Target, ribosomal RNA small subunit methyltransferase G from Rhodobacterales: MHDVLRELDVSRETSERLARYADLLEKWSQKINLVSPTTLSEADVRHFADSAQLLTLVHPENGKWVDLGSGAGFPGLVVATIAAERHPALHVIMIESDQRKCVFLRTVIRELGLEARVLTERIERVEPQQAQYISARALAPLDDLLPLVHRHCAPGCVALLPKGATWKKEVEKARGQWRFSLASHKSRTDPGAVILEIGDIAHA

Starting nanobody, numbered sequentially along the chain: DVQLQESGGGLVQAGGSLRLSCAASGSISDFYAMGWWRQAPGKEREFVARIGLLGFTVLADSVKGRFTISIDSAENTLALQMNRLKPEDTAVYYCFALNDDRYWGQGTQVTVSS

Backbone model:
């Protein structure tokens, strides 16, 4: 778990930002349904490392990283928090339709001074964002997710999509309607899970 | 309708100092963060520094130890103190501010002679 953050050479300042994010998450989860109680008890180790591992797969020196259906900020807000020092020219955009979750996301951004924005809207209604990187966690099955990713990709976009144990079946089903390049990376935090690296998305 | 106005640019000899200021038309507390980018002739705009309202700062590696970013809430201004300037610091310096939108100033020229 902590090995992911060590690999990223997370500074003391970034650790302090992550700690403050965790404190806000706990406080706000008492008032709104951000995460389950089980998730909250594990947030500072598993969920942060689970999101942070995306930054071990790409080196986003600049441009846009778009996170779809950001919820409590996994992975988008974790990425933005670590990227504040590691990739200071990266701009993170979080698309989330739930107004209360968006207020939470903006609160964290403001308190930590992050290079990030929140778009309070349904993903399919936001203007195409022309992202260089896209992430989405636990949003939809892959065949339903790919149209949303495709809408917001710039040419050369890399999508990083955490998936559970059924990912092979999801890929097989998605190939019926979509063409895309694929690399799978074993999750560093969840046995049986992967991060799907997807590019060159087109209708089949 | 946010307007950002930089000041404090100019010509300075290598090893010298300059202090840039950025005034905003509205309250700076309305932003998530403010900061500075710069663009040298023939190059792309590059990140210099950013500060959040709670005091978290980020500086580009090339300016760490030489530049300091700060907010003066009483004067409603952002500042960049630039010390031990090098010819490589020659650029147009742009103030930026961030909330749900991103705002840029018009830029101020900094020229460091050798």
């Amino acid at each position: 778990m902590h090995d992911v953050l060590r690999e990223l050479d997370v500074s003391r300042e970034t650790s302090e930002r992550l700690a403050r994010y965790a404190d806000l998450l706990e406080k706000w989860s008492q008032k709104i349904n951000l995460v389950s109680p089980t998730t909250l008890s594990e947030a500072d180790v598993r969920h942060f490392a689970d999101s942070a591992q995306l930054l071990t797969l790409v080196h986003p020196e600049n441009g846009k990283w778009v996170d779809l259906g950001s919820g409590a900020g996994f992975p988008g807000l974790v990425v933005a928090t670590i990227a504040a020092e590691r990739h200071p020219a990266l701009h993170v955009i979080m698309i989330e339709s739930d107004q209360r979750k968006c207020v939470f996301l903006r609160t964290v951004i403001r308190e930590l001074g992050l290079e990030a924005r929140v778009l309070t809207e349904r993903i399919e209604r936001v203007e195409p964002q022309q992202a260089q990187y896209i992430s989405a966690r636990a949003l939809a099955p892959l065949d339903d997710l790919l149209p949303l990713v495709h809408r917001h990709c710039a040419p050369g976009c890399v999508a990083l999509l955490p998936k559970g144990a059924t990912w092979k079946k999801e890929v097989e089903k998605a190939r019926g309607q979509w063409r895309f390049s694929l690399a799978s990376h074993k999750s560093r935090t969840d046995p049986g899970a992967v991060i799907l690296e997807i590019g060159d998305i087109a209708h089949a | 309708d946010v307007q950002l106005q930089e000041s404090g640019g100019g010509l300075v000899q290598a090893g010298g100092s300059l202090r840039l200021s950025c005034a905003a038309s509205g309250s700076i507390s309305d932003f998530y963060a403010m900061g500075w980018w710069r663009q040298a002739p023939g190059k792309e705009r590059e990140f210099v520094a950013r500060i959040g309202l709670l005091g978290f700062t980020v500086l580009a590696d090339s300016v760490k130890g030489r530049f300091t970013i700060s907010i003066d809430s009483a004067e409603n201004t952002l500042a960049l103190q630039m010390n031990r300037l090098k010819p490589e610091d020659t650029a147009v310096y742009y103030c930026f501010a961030l909330n749900d939108d991103r705002y840029w100033g018009q830029g101020t020229q900094v020229t460091v002679s050798s």

All structures here are computed, and so is every verdict on whether an edit strengthens, weakens or preserves binding; nothing was measured.

## Variant 1: R102H

What is the likely effect of R102H, in CDR3, relative to the starting design?

Prediction: Likely no real change in binding. The binder's Arg102 forms a salt bridge with target Glu115. Histidine hydrogen-bonds to that glutamate instead and rests against target His91, while binder Leu53 picks up contact with target Arg110. These contacts seem to offset the lost charge pair. The starting design remains the reference, the best design so far.

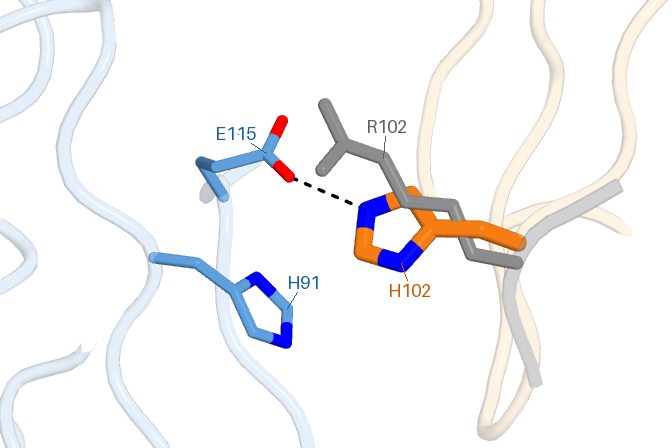
R102H beside target His91 and Glu115, with the old side chain in gray, the new one in orange and target residues in blue. Dashes in these pictures mark polar contacts in a single prediction; the discussion ignores those that don't recur across predictions.

## Variant 2: N99Y

Would N99Y, also in CDR3, make a stronger or a weaker candidate for binding?

Prediction: Weaker, it seems. Asn99 only grazes target Ala116 and Arg117, and tyrosine finds no lasting partner. The neighboring binder Asp100 loses its salt bridge with target Arg106, suggesting that the bulky ring unsettles the loop. Asn99 stays.

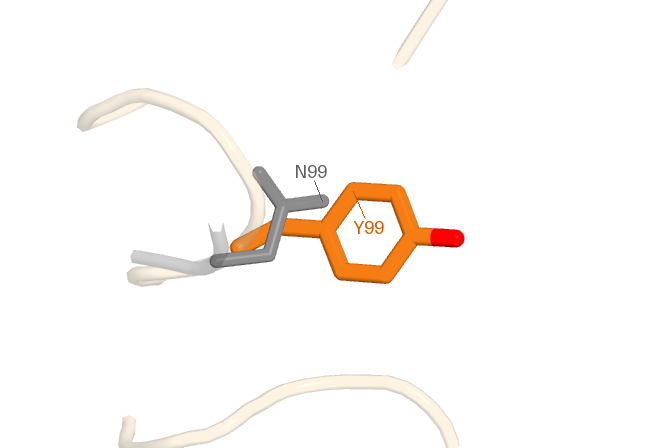
N99Y, with no target residue close enough to be drawn.

## Variant 3: Y32Q

Is Y32Q, in CDR1, a gain, a loss or neutral for binding?

Prediction: A gain. Tyr32 hydrogen-bonds to target Arg106 and lies against Arg106, Ile109 and Arg110. Glutamine gives up Arg106, keeps the other packing and hydrogen-bonds to the target backbone at Leu114 and Ala116. Its slim, flexible amide appears well suited to reaching that main chain. Binder Lys64 also gains a salt bridge with target Glu85. This variant becomes the reference.

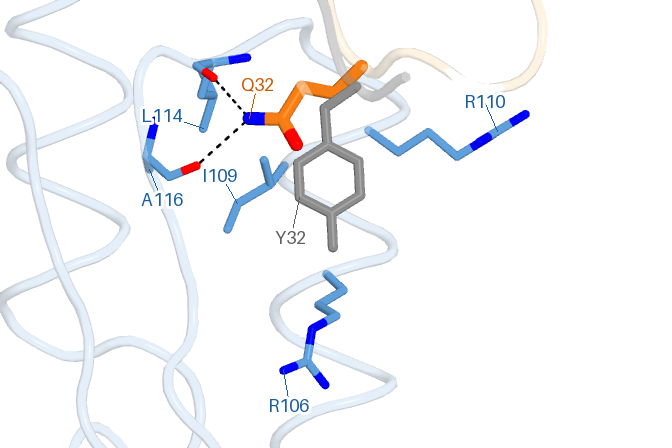
Y32Q among target Arg106, Ile109, Arg110, Leu114 and Ala116.

## Variant 4: R50N

How is R50N, in CDR2, likely to affect binding?

Prediction: Likely a large loss. Arg50 hydrogen-bonds to the target backbone at Ala84 and Gly113 and forms a salt bridge with Glu115. With asparagine, no reliable complex emerges. A short, neutral side chain presumably cannot tie these sites together. Arg50 stays.

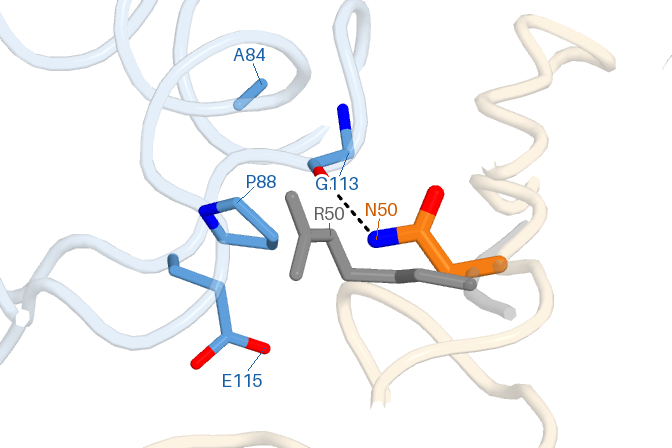
R50N with target Ala84, Pro88, Gly113 and Glu115.

## Variant 5: F56N

Would F56N, in CDR2, make the candidate stronger or weaker?

Prediction: Much weaker, it seems. Phe56 lies against target Arg17 and Leu112, both in helices. The asparagine variant has no dependable placement on the target, perhaps because a small amide cannot replace the ring's broad nonpolar face. The reference keeps Phe56.

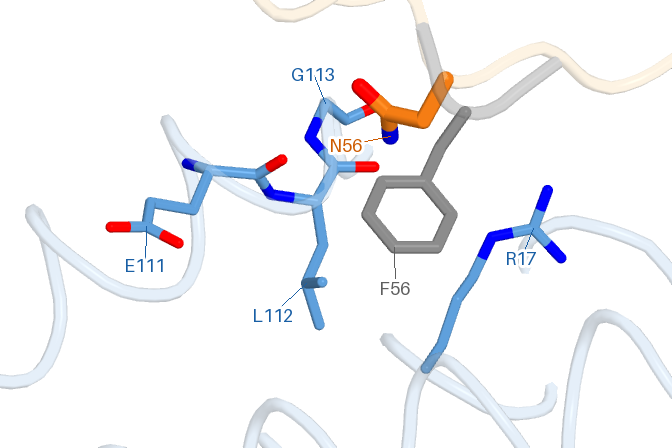
F56N near target Arg17, Glu111, Leu112 and Gly113.

## Variant 6: F56V

Does F56V count as a gain, a loss or neutral?

Prediction: A large loss, again with the binding arrangement left uncertain. Valine is hydrophobic, but short and branched, so covering target Arg17 and Leu112 probably takes reach and shape as well. The edit is dropped.

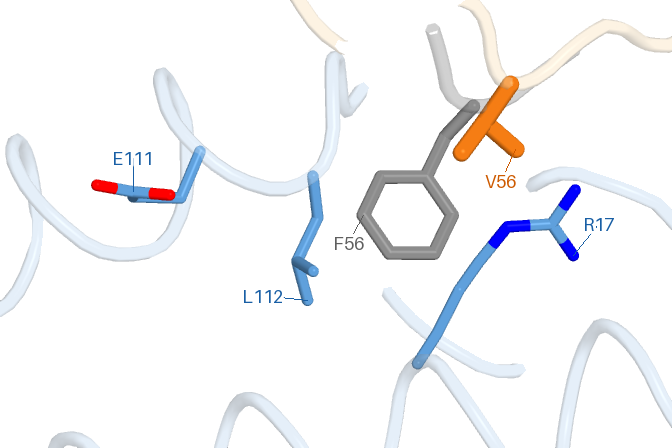
F56V near target Arg17, Glu111 and Leu112.

## Variant 7: F56Q

What is F56Q likely to do?

Prediction: Likely a loss in binding, though milder than with asparagine or valine. Glutamine still touches target Leu112 and hydrogen-bonds to the backbone of Glu111 and Leu112, but no longer lies against Arg17.

Other contacts shift too. Binder Phe47 gains target Ala89, and binder Val58 gains target Pro88. Meanwhile, binder Ala33 leaves target Gly113, the backbone of binder Thr57 loses its hydrogen bond to target Arg17, and the salt bridge from binder Lys64 to target Glu85 disappears. Glutamine's length may rescue part of the fit, but Phe56 is retained.

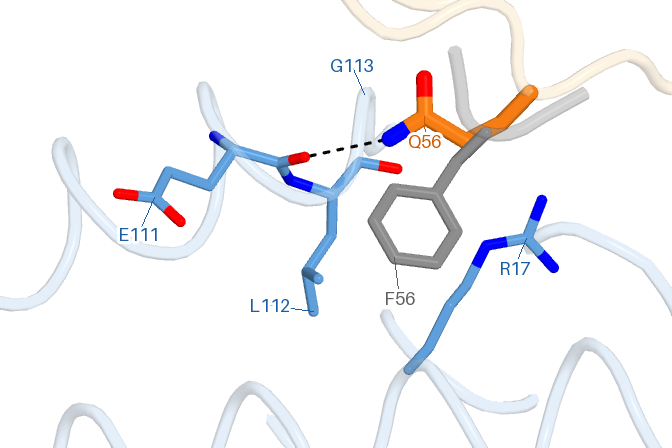
F56Q with target Arg17, Glu111, Leu112 and Gly113.

## Variant 8: G52T

Would G52T, in CDR2, give a stronger or a weaker candidate?

Prediction: Far weaker, it seems. Gly52 just brushes target Gly113, and threonine leaves the nanobody without a convincing position on the target. Glycine may permit a close approach, or a loop shape that other residues resist. Gly52 stays.

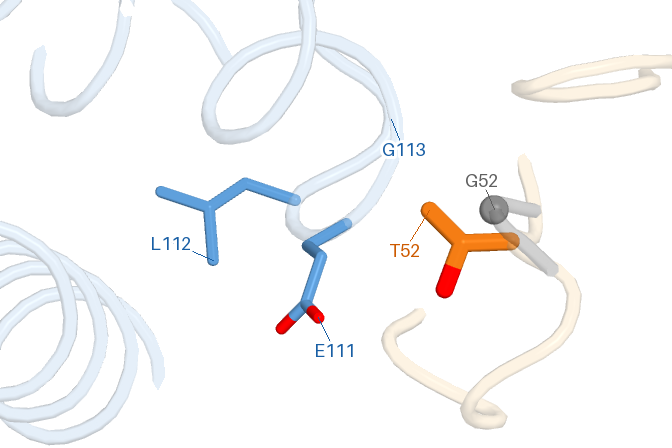
G52T next to target Glu111, Leu112 and Gly113.

## Variant 9: G52R

Is G52R a gain, a loss or neutral?

Prediction: A large loss. Arginine could in principle reach nearby target glutamates, yet no trustworthy complex results. Bulk where glycine lay close to target Gly113 plausibly outweighs any attraction. The reference is unchanged.

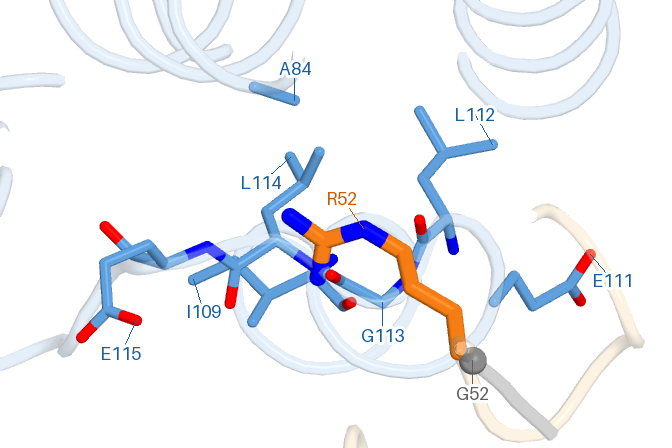
G52R overlaid on the reference pose, with target residues including Glu111, Gly113 and Glu115.

## Variant 10: R50M

What is the likely effect of R50M?

Prediction: Likely a steep drop in binding, with no well-defined complex. Methionine has much of arginine's length, but can neither pair with the charge of target Glu115 nor donate side-chain hydrogen bonds to Ala84 and Gly113. Length alone seems insufficient, and Arg50 remains.

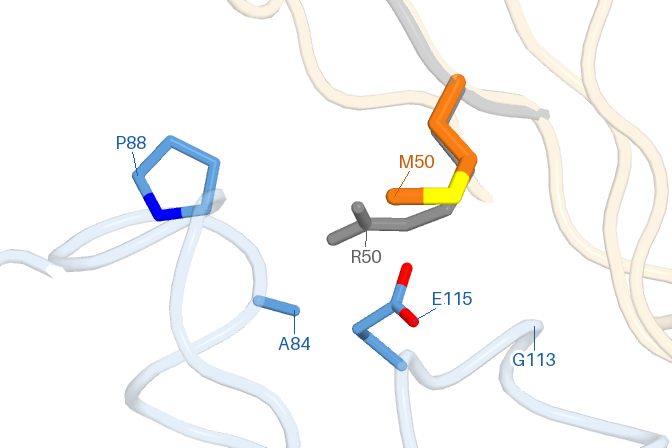
R50M overlaid on the reference pose, with target Ala84, Pro88, Gly113 and Glu115.

## Variant 11: R50L

Would R50L be a stronger or a weaker candidate?

Prediction: Much weaker, it seems, and its placement is unresolved. Like methionine, leucine offers only nonpolar surface to the target's Glu115 and nearby backbone oxygens. Together with the asparagine result, this points to a need for both reach and a charged, hydrogen-donating tip. The edit is set aside.

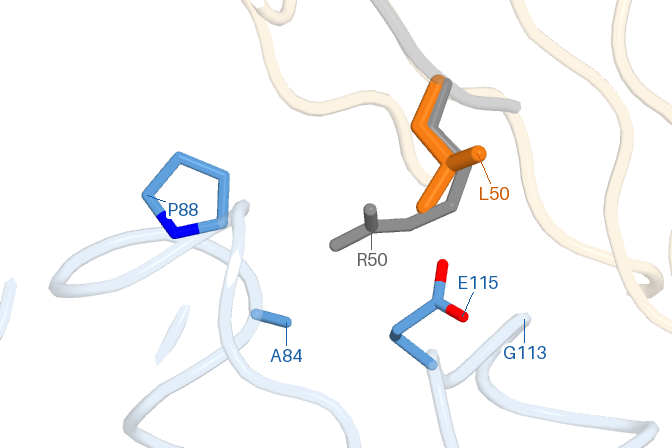
R50L overlaid on the reference pose, with target Ala84, Pro88, Gly113 and Glu115.

## Variant 12: L54R

Is L54R, in CDR2, a gain, a loss or neutral?

Prediction: A gain. Leu54 rests against target Glu111 without answering its charge. Arginine keeps that packing and adds a salt bridge to the same residue, which likely explains the improvement. The reference now carries Y32Q+L54R.

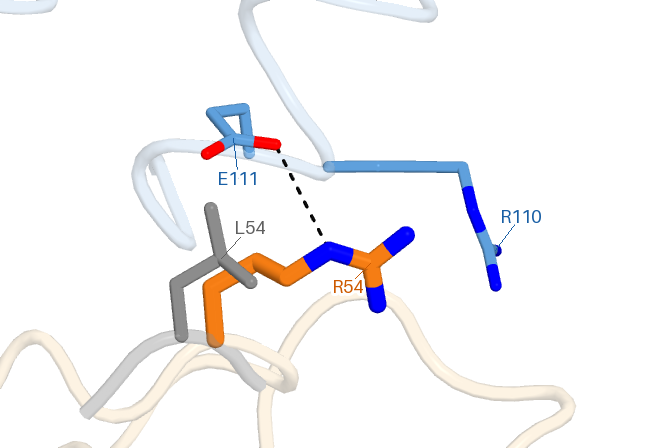
L54R beside target Arg110 and Glu111.

## Variant 13: G52L

How is G52L likely to change binding?

Prediction: Likely a large loss, with no credible docked arrangement. Polar, charged and now hydrophobic replacements all fare badly opposite target Gly113, which suggests a constraint of space or backbone shape. Gly52 is kept.

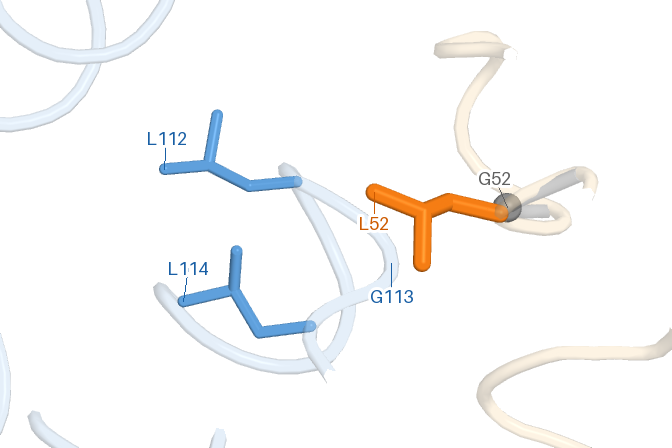
G52L overlaid on the reference pose, with target Leu112, Gly113 and Leu114.

## Variant 14: D100F

Would D100F, in CDR3, make a stronger or a weaker candidate?

Prediction: Far weaker, it seems. Aspartate and phenylalanine both hydrogen-bond to target Arg117 through their own backbone, so the contacts do not explain the drop. Removing a negative charge near target Arg106 and Arg117 is one possible cause. Asp100 stays.

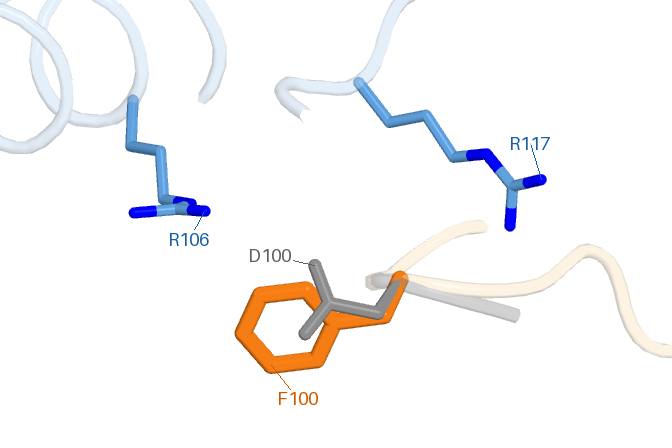
D100F with target Arg106 and Arg117.

## Variant 15: V58S

Does V58S, in CDR2, rate as a gain, a loss or neutral?

Prediction: A gain. Val58 sits against target Ala84, whereas serine hydrogen-bonds to its backbone, and binder Phe56 gains contact with target Glu16. In exchange, binder Arg50 loses its own bond to Ala84, and binder Lys64 its salt bridge with target Glu85. The small hydroxyl seems to take over as Ala84's partner. The reference becomes Y32Q+L54R+V58S.

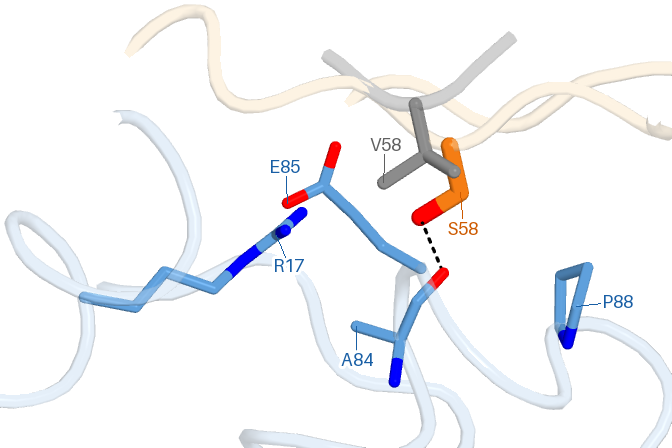
V58S with target Arg17, Ala84, Glu85 and Pro88.

## Variant 16: Q32E

What is the likely effect of Q32E, in CDR1?

Prediction: Likely a large loss in binding. Glutamate keeps glutamine's packing against target Ile109 and Arg110 but loses the hydrogen bonds to the backbone of Leu114 and Ala116. Binder Arg50 gains a bond to the backbone of target Gly113, apparently too little to compensate. Although similar in shape, a carboxylate cannot donate hydrogen bonds and would repel backbone oxygens. Gln32 stays.

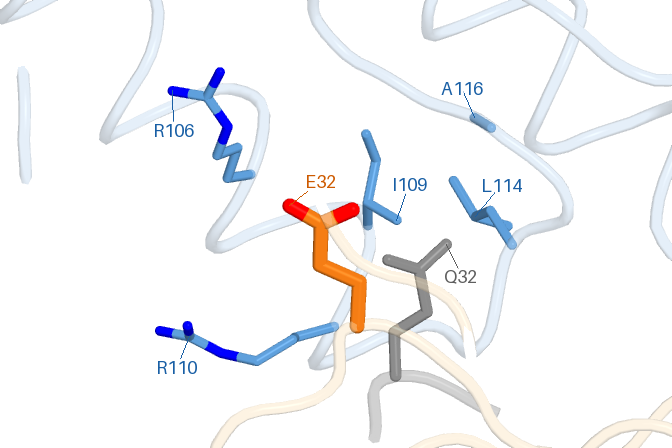
Q32E among target Arg106, Ile109, Arg110, Leu114 and Ala116.

## What the target wants

The best design, Y32Q+L54R+V58S, has a confidently modelled interface and is predicted to bind far better than the start: DVQLQESGGGLVQAGGSLRLSCAASGSISDFQAMGWWRQAPGKEREFVARIGLRGFTSLADSVKGRFTISIDSAENTLALQMNRLKPEDTAVYYCFALNDDRYWGQGTQVTVSS

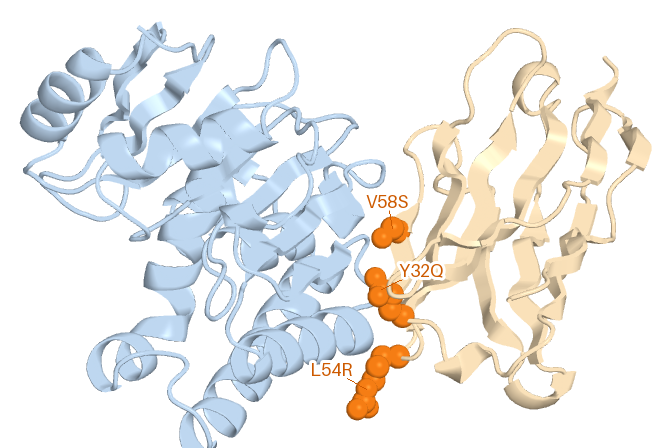
The final complex, with the target in pale blue, the binder in pale orange and the side chains that differ from the start as orange spheres.

The predictions favor a CDR2 with arginine at 50, pairing with target Glu115 and bonding to the backbone of Pro88, and arginine at 54, pairing with Glu111. Between them, position 52 does best as glycine. Phenylalanine at 56 covers target Glu13, Glu16, Arg17 and Leu112, and a small hydroxyl at 58 meets the backbone of Ala84.

In CDR1, they favor a neutral amide at 32 that reaches the target backbone at Leu114 and Ala116. In CDR3, they favor keeping Asn99 and Asp100, while either arginine or histidine at 102 can engage target Glu115. Framework Trp37 and Phe47 rest against target Ala89 and Pro88, though neither was varied.

The predictions argue against uncharged residues at 50, added bulk at 52, smaller nonaromatic residues at 56, a negative charge at 32, and aromatic rings at 99 or 100.